# Fitting a minibinder to a mycoplasma Fic protein

The surface covered in this case is largely hydrophobic: a helix near the target's C-terminus and a neighboring tyrosine-bearing loop. The target is a Fic family protein from the Mycoplasma mycoides group, and a 72-residue minibinder meets it mainly with its first and third helices.

Target sequence: MTELLNDNLKLNIKIIKDLHYFVLKSKKLNAGVFRKIPVSILNSVHTPVQPYLIEPKLEQLLEDYFNSNDHIIKKIAKFHFESIHPFIDGNGRTGRLLINYQLMRNGYYPIDIKFENRNLYYQAFDDYHQKNDLSTMIKLIANFELLRLNFYIRTLKENNI

Starting binder: MSFEEELKKKKLELFDLFEKLFKKYGNKEAFRFIKRAKEEVKTGDGRRDPGFFFFFNYIAEFIESLIEEKRR

Structure prediction before any mutation:
């Protein structure tokens, strides 16, 4: 929605909840509502935060994001929404939507993490948690952006522009 | 070459193409914005003017319309 992309509206917890509400298509009682129970991520060594820490951890994540002077791709890669895992369901889809939300607000095209590329996405998540290594996530985002830019450049040239 | 440098290079290449396009079609507002965007990318640290964001989405929609038109 254009309102969510308003230049003066900073990413905040309400927007994160609204995006999750959209992801679940408003059909579920859990849409836009943080979990109240501890959970685990299947096949992951990372333990999501305890429920009472969800909101403080998200606030800290947002503060760190806005205070960083890093290149926007690095800032997005450092935005570890899925490490917090705030919802019962829909964290993956919401996380990918947040990446695209942040890209679009900063003049980048959205990326499409297709099924075959989901393994690279989860590997990037694991590299961060196990090795404290952001390079996999940075490369993933930057390479998709380069593919998009190259596609647009080619399209314009093929249309004699 | 770092990913920052590659992104910068490709963004400038794309903006050069759009600068020519907006000059050809006489869209003065779009031409002013793309010229400022090019200078910011050349001299800045990778930060974006929030206003440029909506203009950049216009560029994406224009490219998609060209693709649709060509399919005919």
């Amino acid at each position: 929605m254009t309102e969510l992309l308003n230049d003066n509206l900073k990413l905040n917890i309400k927007i994160i909840k609204d995006l999750h509400y959209f992801v679940l298509k408003s059909k579920k009682l859990n849409a836009g509502v943080f979990r109240k129970i501890p959970v685990s991520i299947l096949n992951s060594v990372h333990t999501p935060v305890q429920p009472y820490l969800i909101e403080p951890k998200l606030e800290q994540l947002l503060e760190d994001y806005f205070n960083s002077n890093d290149h926007i791709i690095k800032k997005i890669a450092k935005f570890h929404f899925e490490s917090i895992h705030p919802f019962i369901d829909g964290n993956g889809r919401t996380g990918r939507l947040l990446i695209n939300y942040q890209l679009m607000r900063n003049g980048y095209y959205p990326i499409d993490i297709k099924f075959e590329n989901r393994n690279l996405y989860y590997q990037a998540f694991d590299d961060y948690h196990q090795k404290n290594d952001l390079s996999t996530m940075i490369k993933l985002i930057a390479n998709f952006e380069l593919l998009r830019l190259n596609f647009y450049i080619r399209t314009l040239k093929e249309n004699n522009i | 070459m770092s990913f920052e440098e590659e992104l910068k290079k490709k963004k400038l290449e794309l903006f050069d193409l759009f600068e020519k396009l907006f000059k050809k079609y006489g869209n003065k507002e779009a031409f002013r914005f793309i010229k400022r965007a090019k200078e910011e990318v050349k001299t800045g640290d990778g930060r974006r003017d929030p206003g440029f964001f909506f203009f950049f989405n216009y560029i994406a929609e224009f490219i998609e319309s060209l693709i649709e038109e060509k399919r005919r």

All structures and binding effects here are computed rather than measured. Each step mutates the working design, the best so far, and is judged against it.

## The central tyrosines and their surroundings

The first step puts isoleucine in place of the binder's Phe56, which lies against target Gly107, Tyr108 and Tyr109. The result is likely on par with the working design. Ile56 trades these partners for target Tyr152, and new contacts elsewhere may compensate.

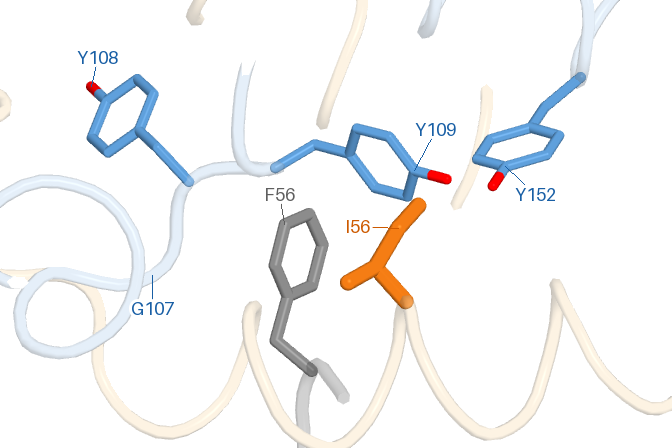
Isoleucine in place of Phe56 near target Tyr108, Tyr109 and Tyr152, with the old side chain gray, the new orange and target residues blue. The close-ups each come from a single predicted structure, whose polar contacts are dashed; the text goes by what most predictions agree on, which may be fewer bonds.

The binder's loop residue Arg48 rests on target Asn106 and Gly107. If tyrosine takes its place, binding is predicted to stay about the same. Tyr48 keeps Asn106 and hydrogen-bonds to target Asp7, so the positive charge seems dispensable.

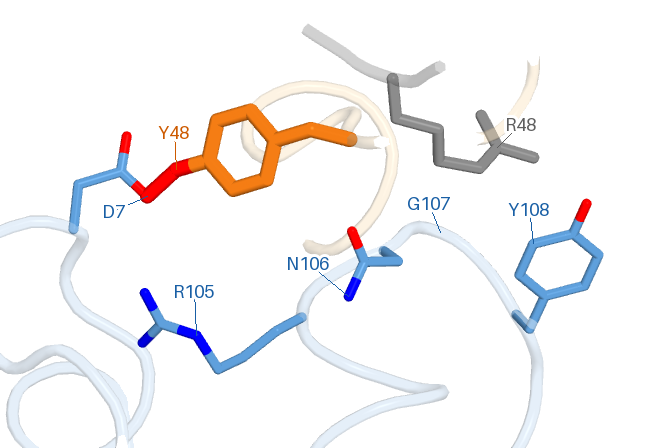
Tyrosine in place of Arg48, with target Asp7, Asn106 and Gly107.

Next comes phenylalanine in place of Leu7, a first-helix residue touching target Glu145 and Leu146. The binder is now expected to bind less readily. The ring also reaches target Tyr108 and Leu149, but binder Lys11 loses Leu149, suggesting that the bulk crowds a neighbor.

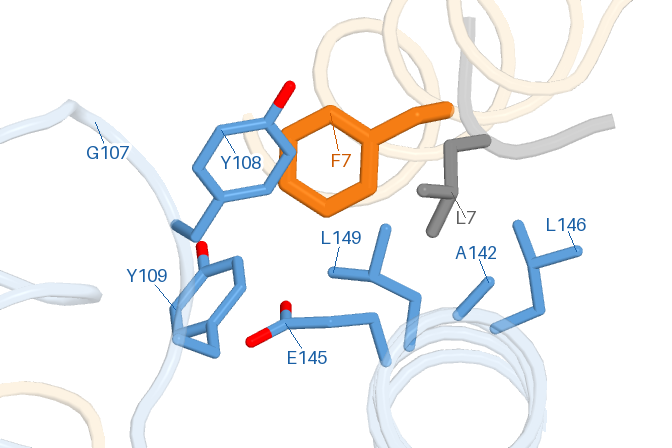
Phenylalanine in place of Leu7, with target Tyr108, Glu145, Leu146 and Leu149.

Leucine in place of the binder's Phe56, the ring on target Gly107 through Tyr109, likely gives an equivalent binder. Leu56 touches target Tyr109 and Tyr152. As with isoleucine, an aliphatic side chain appears to suffice.

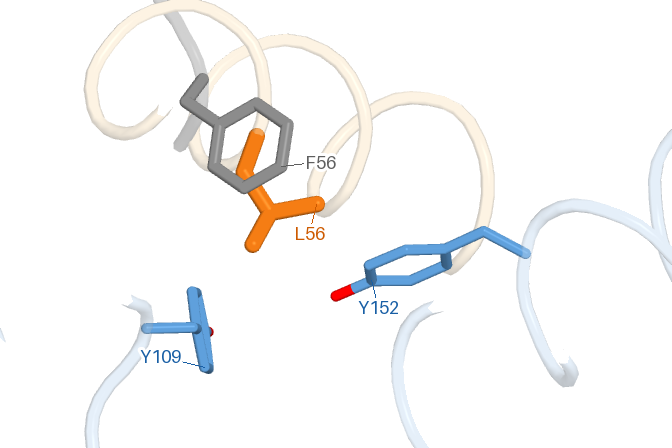
Leucine in place of Phe56 beside target Tyr109 and Tyr152, with the old binder overlaid on the new pose.

## The target's C-terminal stretch

Leu66, on the binder's third helix, only grazes target Leu156 and Ile161. With methionine in its place, predicted binding holds steady. The longer chain settles against both and target Asn159, but contact at this edge seems to matter little.

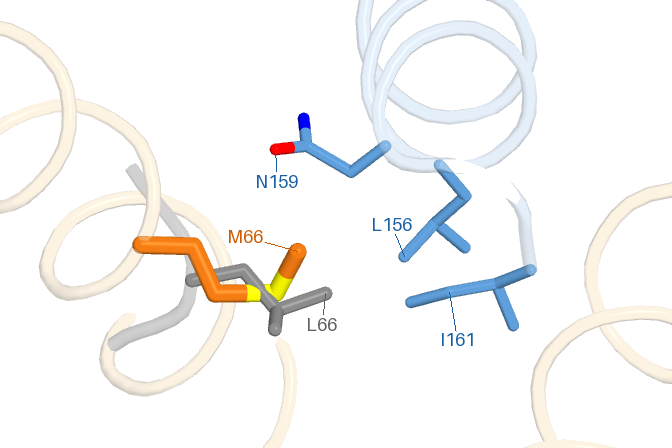
Methionine in place of Leu66, with target Leu156, Asn159 and Ile161.

Alanine in place of the binder's Glu13 removes a side chain that touches target Ile153 and forms a salt bridge with Lys157. The modelled binder binds much as before. Ala13 just brushes Ile153; the lost ion pair may be worth little because water competes for both charges.

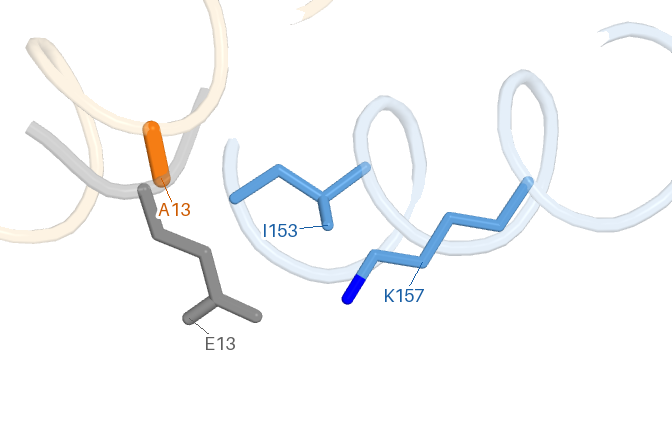
Alanine in place of Glu13, with target Ile153 and Lys157.

## The binder's first helix

Arginine in place of the binder's Lys11, which leans on target Leu149, likely makes a better binder. Arg11 keeps that contact, lies against target Tyr108, and hydrogen-bonds to it and to the Gly107 backbone. Its flat guanidinium group, rich in hydrogen-bond donors, probably anchors the target's loop. The mutation joins the working design.

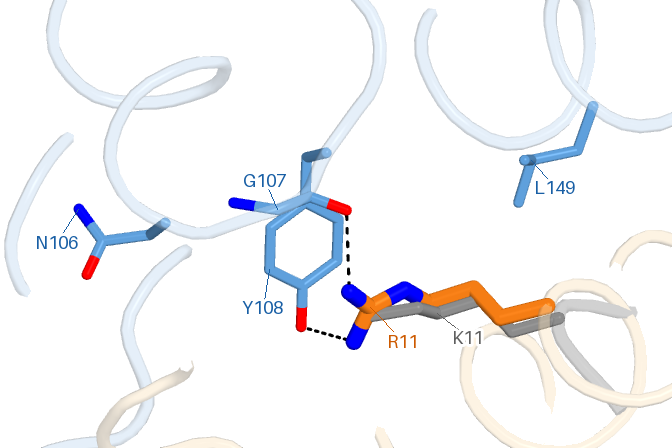
Arginine in place of Lys11, with target Gly107, Tyr108 and Leu149.

If leucine is introduced in place of the binder's Glu4, which touches target His71, binding is predicted to weaken. Leu4 spreads onto target Ile73 and Lys74, while binder Phe3 loses His71 and Ile73. The leucine may displace a better-fitting neighbor.

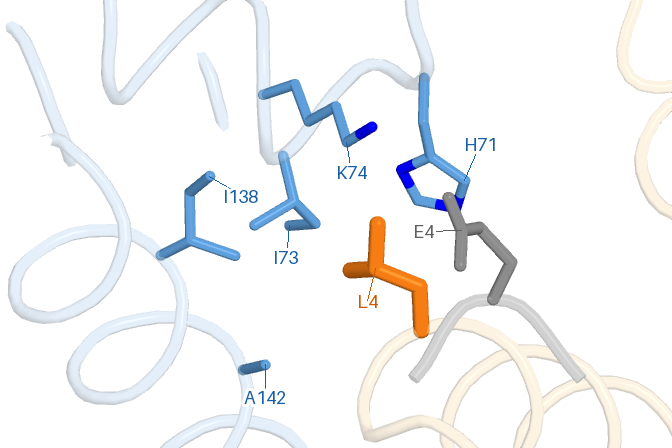
Leucine in place of Glu4, with target His71, Ile73 and Lys74.

The binder's Lys10 lies across target Leu146, Leu149 and Ile153 and hydrogen-bonds to Asn150. Given arginine in its place, the binder is expected to bind as readily as before. Arg10 keeps these interactions, so either long, basic side chain seems to serve.

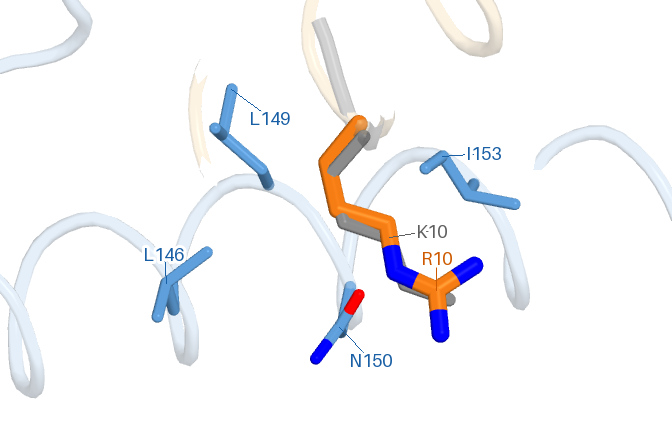
Arginine in place of Lys10, with target Leu146, Leu149, Asn150 and Ile153.

## The binder's loop and third helix

Phe53 of the binder contacts target Leu5, Tyr101, Met104 and Arg105. Leucine in its place is likely on par with the working design. Leu53 shifts to target Leu5, Asn6 and Asp7, which suggests that this position allows more than one fit.

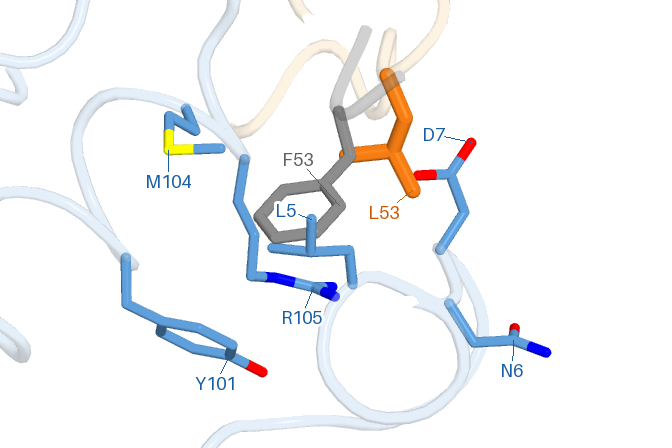
Leucine in place of Phe53, with target Leu5, Asn6, Asp7, Tyr101, Met104 and Arg105.

The binder's Arg47 hydrogen-bonds to the backbone of target Asn69. If aspartate takes its place, computed binding stays about the same. Asp47 finds no lasting partner, but a new salt bridge between binder Glu64 and target Arg148 may offset the loss.

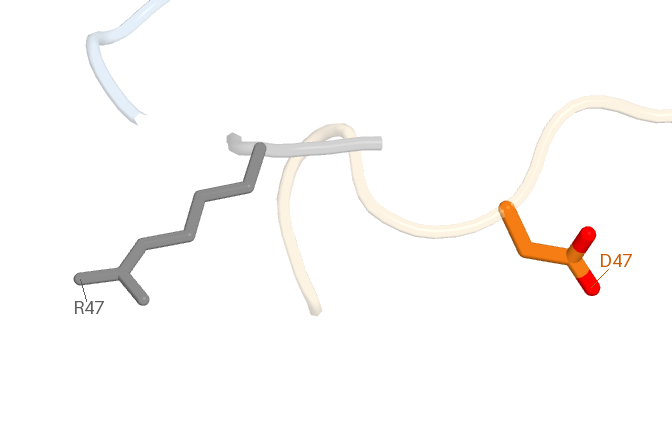
Aspartate in place of Arg47, with the old binder overlaid on the new pose and no target residue near enough to draw.

With tyrosine in place of Leu66, which skims target Leu156, the binder is predicted to bind as before. Tyr66 touches target Leu156, Asn159 and Ile161 and hydrogen-bonds to the Asn159 backbone. As with methionine, extra contact here apparently adds little.

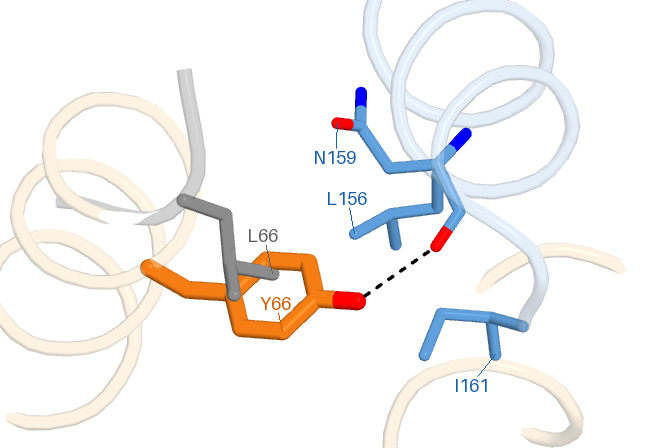
Tyrosine in place of Leu66, with target Leu156, Asn159 and Ile161.

Four binder mutations arrive together: alanine in place of Phe3, leucine in place of Asp45, glutamate in place of Arg47 and alanine in place of Lys70. Phe3 nestles among target His71, Ile73, Ile138 and Ala142, Arg47 holds target Asn69, and the other two make only glancing contact. The combination is likely a poorer binder. None of the new residues engages the target firmly. Losing the phenyl ring is a plausible cause, though the step does not isolate it.

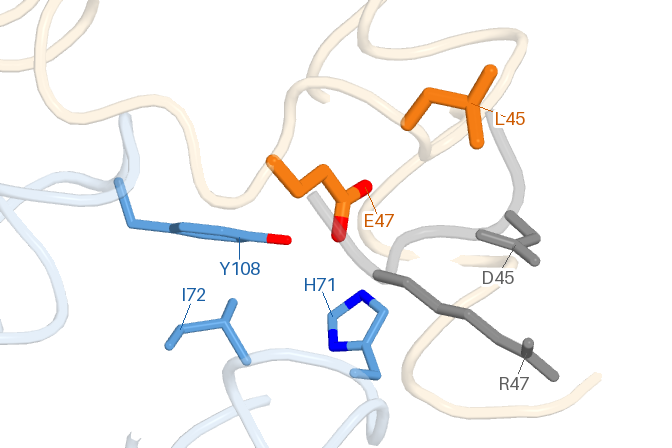
Glutamate in place of Arg47 and leucine in place of Asp45, with target His71, Ile72 and Tyr108 and the old binder overlaid on the new pose.

The binder's Ala60 scarcely reaches target Tyr152. If isoleucine is introduced in its place, binding is predicted to improve. Ile60 sits against target Tyr109 and Pro110, while binder Glu64 and Ile67 gain contact with Tyr152. The branched side chain probably fills a hydrophobic space that a methyl group leaves open. It is carried forward.

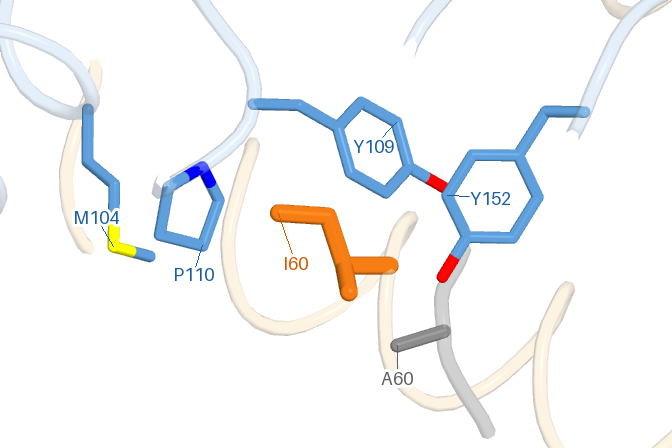
Isoleucine in place of Ala60, with target Tyr109, Pro110 and Tyr152.

## Across both binding helices

With tyrosine in place of Leu21, a first-helix residue touching target Ile161, the binder is expected to bind as before. Tyr21 has the same partner, so the larger ring seems to find nothing more to hold.

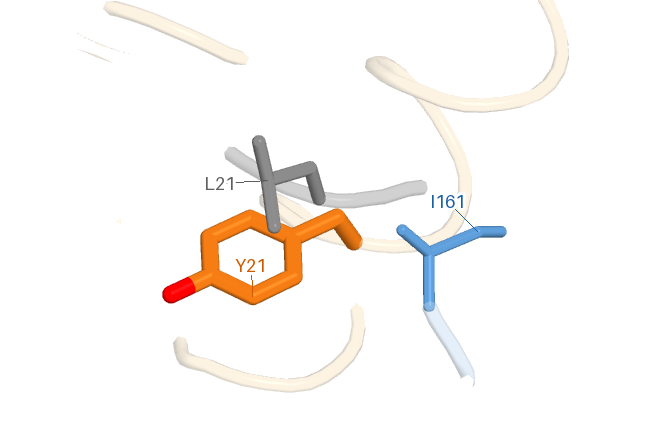
Tyrosine in place of Leu21, with target Ile161.

The next step puts glutamine in place of the binder's Lys10, methionine in place of Arg11, tryptophan in place of Leu14 and aspartate in place of Asn57. The old residues engage, respectively, the target's Asn150 region, its Asn106 to Tyr108 loop, its Tyr109, Tyr152 and Ile153 cluster, and its Met104. The result is likely a far poorer binder. No reliable pose emerges, so new contacts cannot be read. Lost hydrogen bonds or an oversized tryptophan could be responsible, but no single mutation can be blamed.

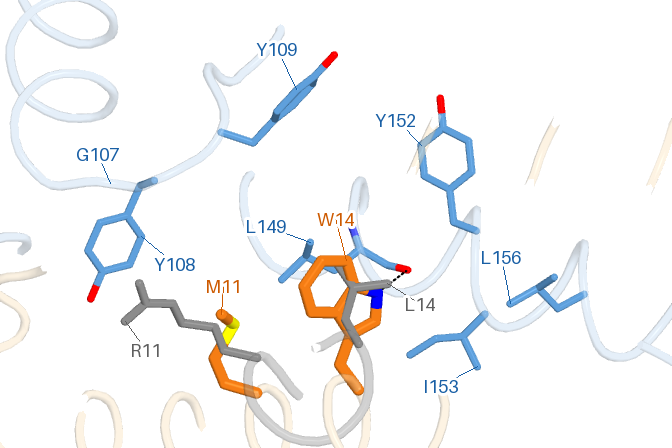
Tryptophan in place of Leu14 and methionine in place of Arg11, with target Tyr108, Tyr109, Leu149, Tyr152 and Ile153.

Another step combines proline in place of the binder's Glu4, tyrosine in place of Phe15, isoleucine in place of Leu21 and lysine in place of Arg47. In turn, the old residues contact target His71 and Lys74 (the latter by a salt bridge), Gly107 (faintly), Ile161 and Asn69. If all four are introduced, binding is predicted to improve. Pro4 keeps His71 without the salt bridge, Tyr15 hydrogen-bonds to the Gly107 backbone, Ile21 adds target Leu156, and Lys47 hydrogen-bonds to Asn69. The added hydroxyl and hydrophobic contact may help, but credit belongs to the set, which enters the working design.

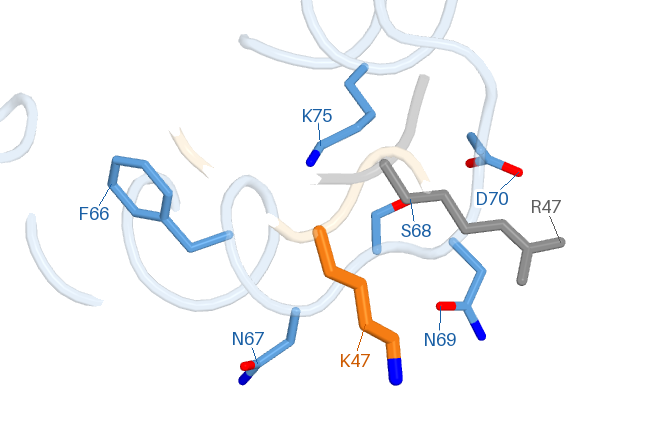
Lysine in place of Arg47, with target Ser68, Asn69, Asp70 and Lys75.

Valine in place of the binder's Glu64 removes a carboxylate that hydrogen-bonds to target Tyr109 and Tyr152. The binder is now expected to bind less readily. Val64 makes no stable contact, presumably being too short and unable to accept hydrogen bonds from the tyrosines. Backbone bonds between the binder's loop and target Lys75 and Arg105 also disappear.

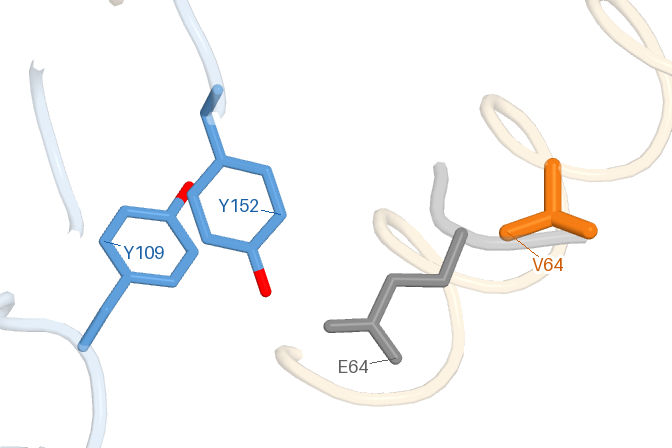
Valine in place of Glu64, with target Tyr109 and Tyr152.

## What this target wants

The best design overall carries Pro4, Arg11, Tyr15, Ile21, Lys47 and Ile60. It is predicted to bind far better than the starting binder, with a confidently modelled interface.

Final binder: MSFPEELKKKRLELYDLFEKIFKKYGNKEAFRFIKRAKEEVKTGDGKRDPGFFFFFNYIIEFIESLIEEKRR

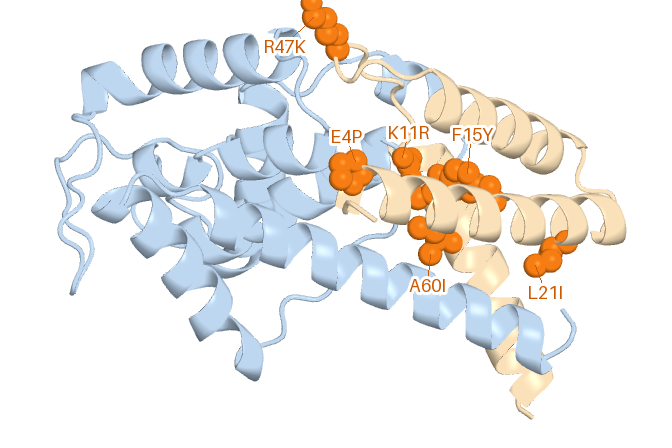
The final complex, with the target pale blue, the binder pale orange and side chains that differ from the start as orange spheres.

The predictions favor a hydrophobic core with well-placed hydrogen bonds. The clearest preferences in the binder are arginine at 11 for the target's Gly107 and Tyr108, isoleucine at 60 for its Tyr109 and Pro110, and glutamate at 64 for its Tyr109 and Tyr152. Binder Leu7, Leu14 and Leu17 line the target's helix, with lysine or arginine at 10. Phe3 and Tyr15 look worth keeping, though neither is tested alone.

Binder positions 13, 21, 47, 48, 53, 56 and 66 tolerate the single mutations tried, without predicted gain. The predictions advise against phenylalanine at 7, leucine at 4, valine at 64 and changing several central residues at once. Added bulk seems to help where it fills a gap, and to hurt where it displaces a neighbor.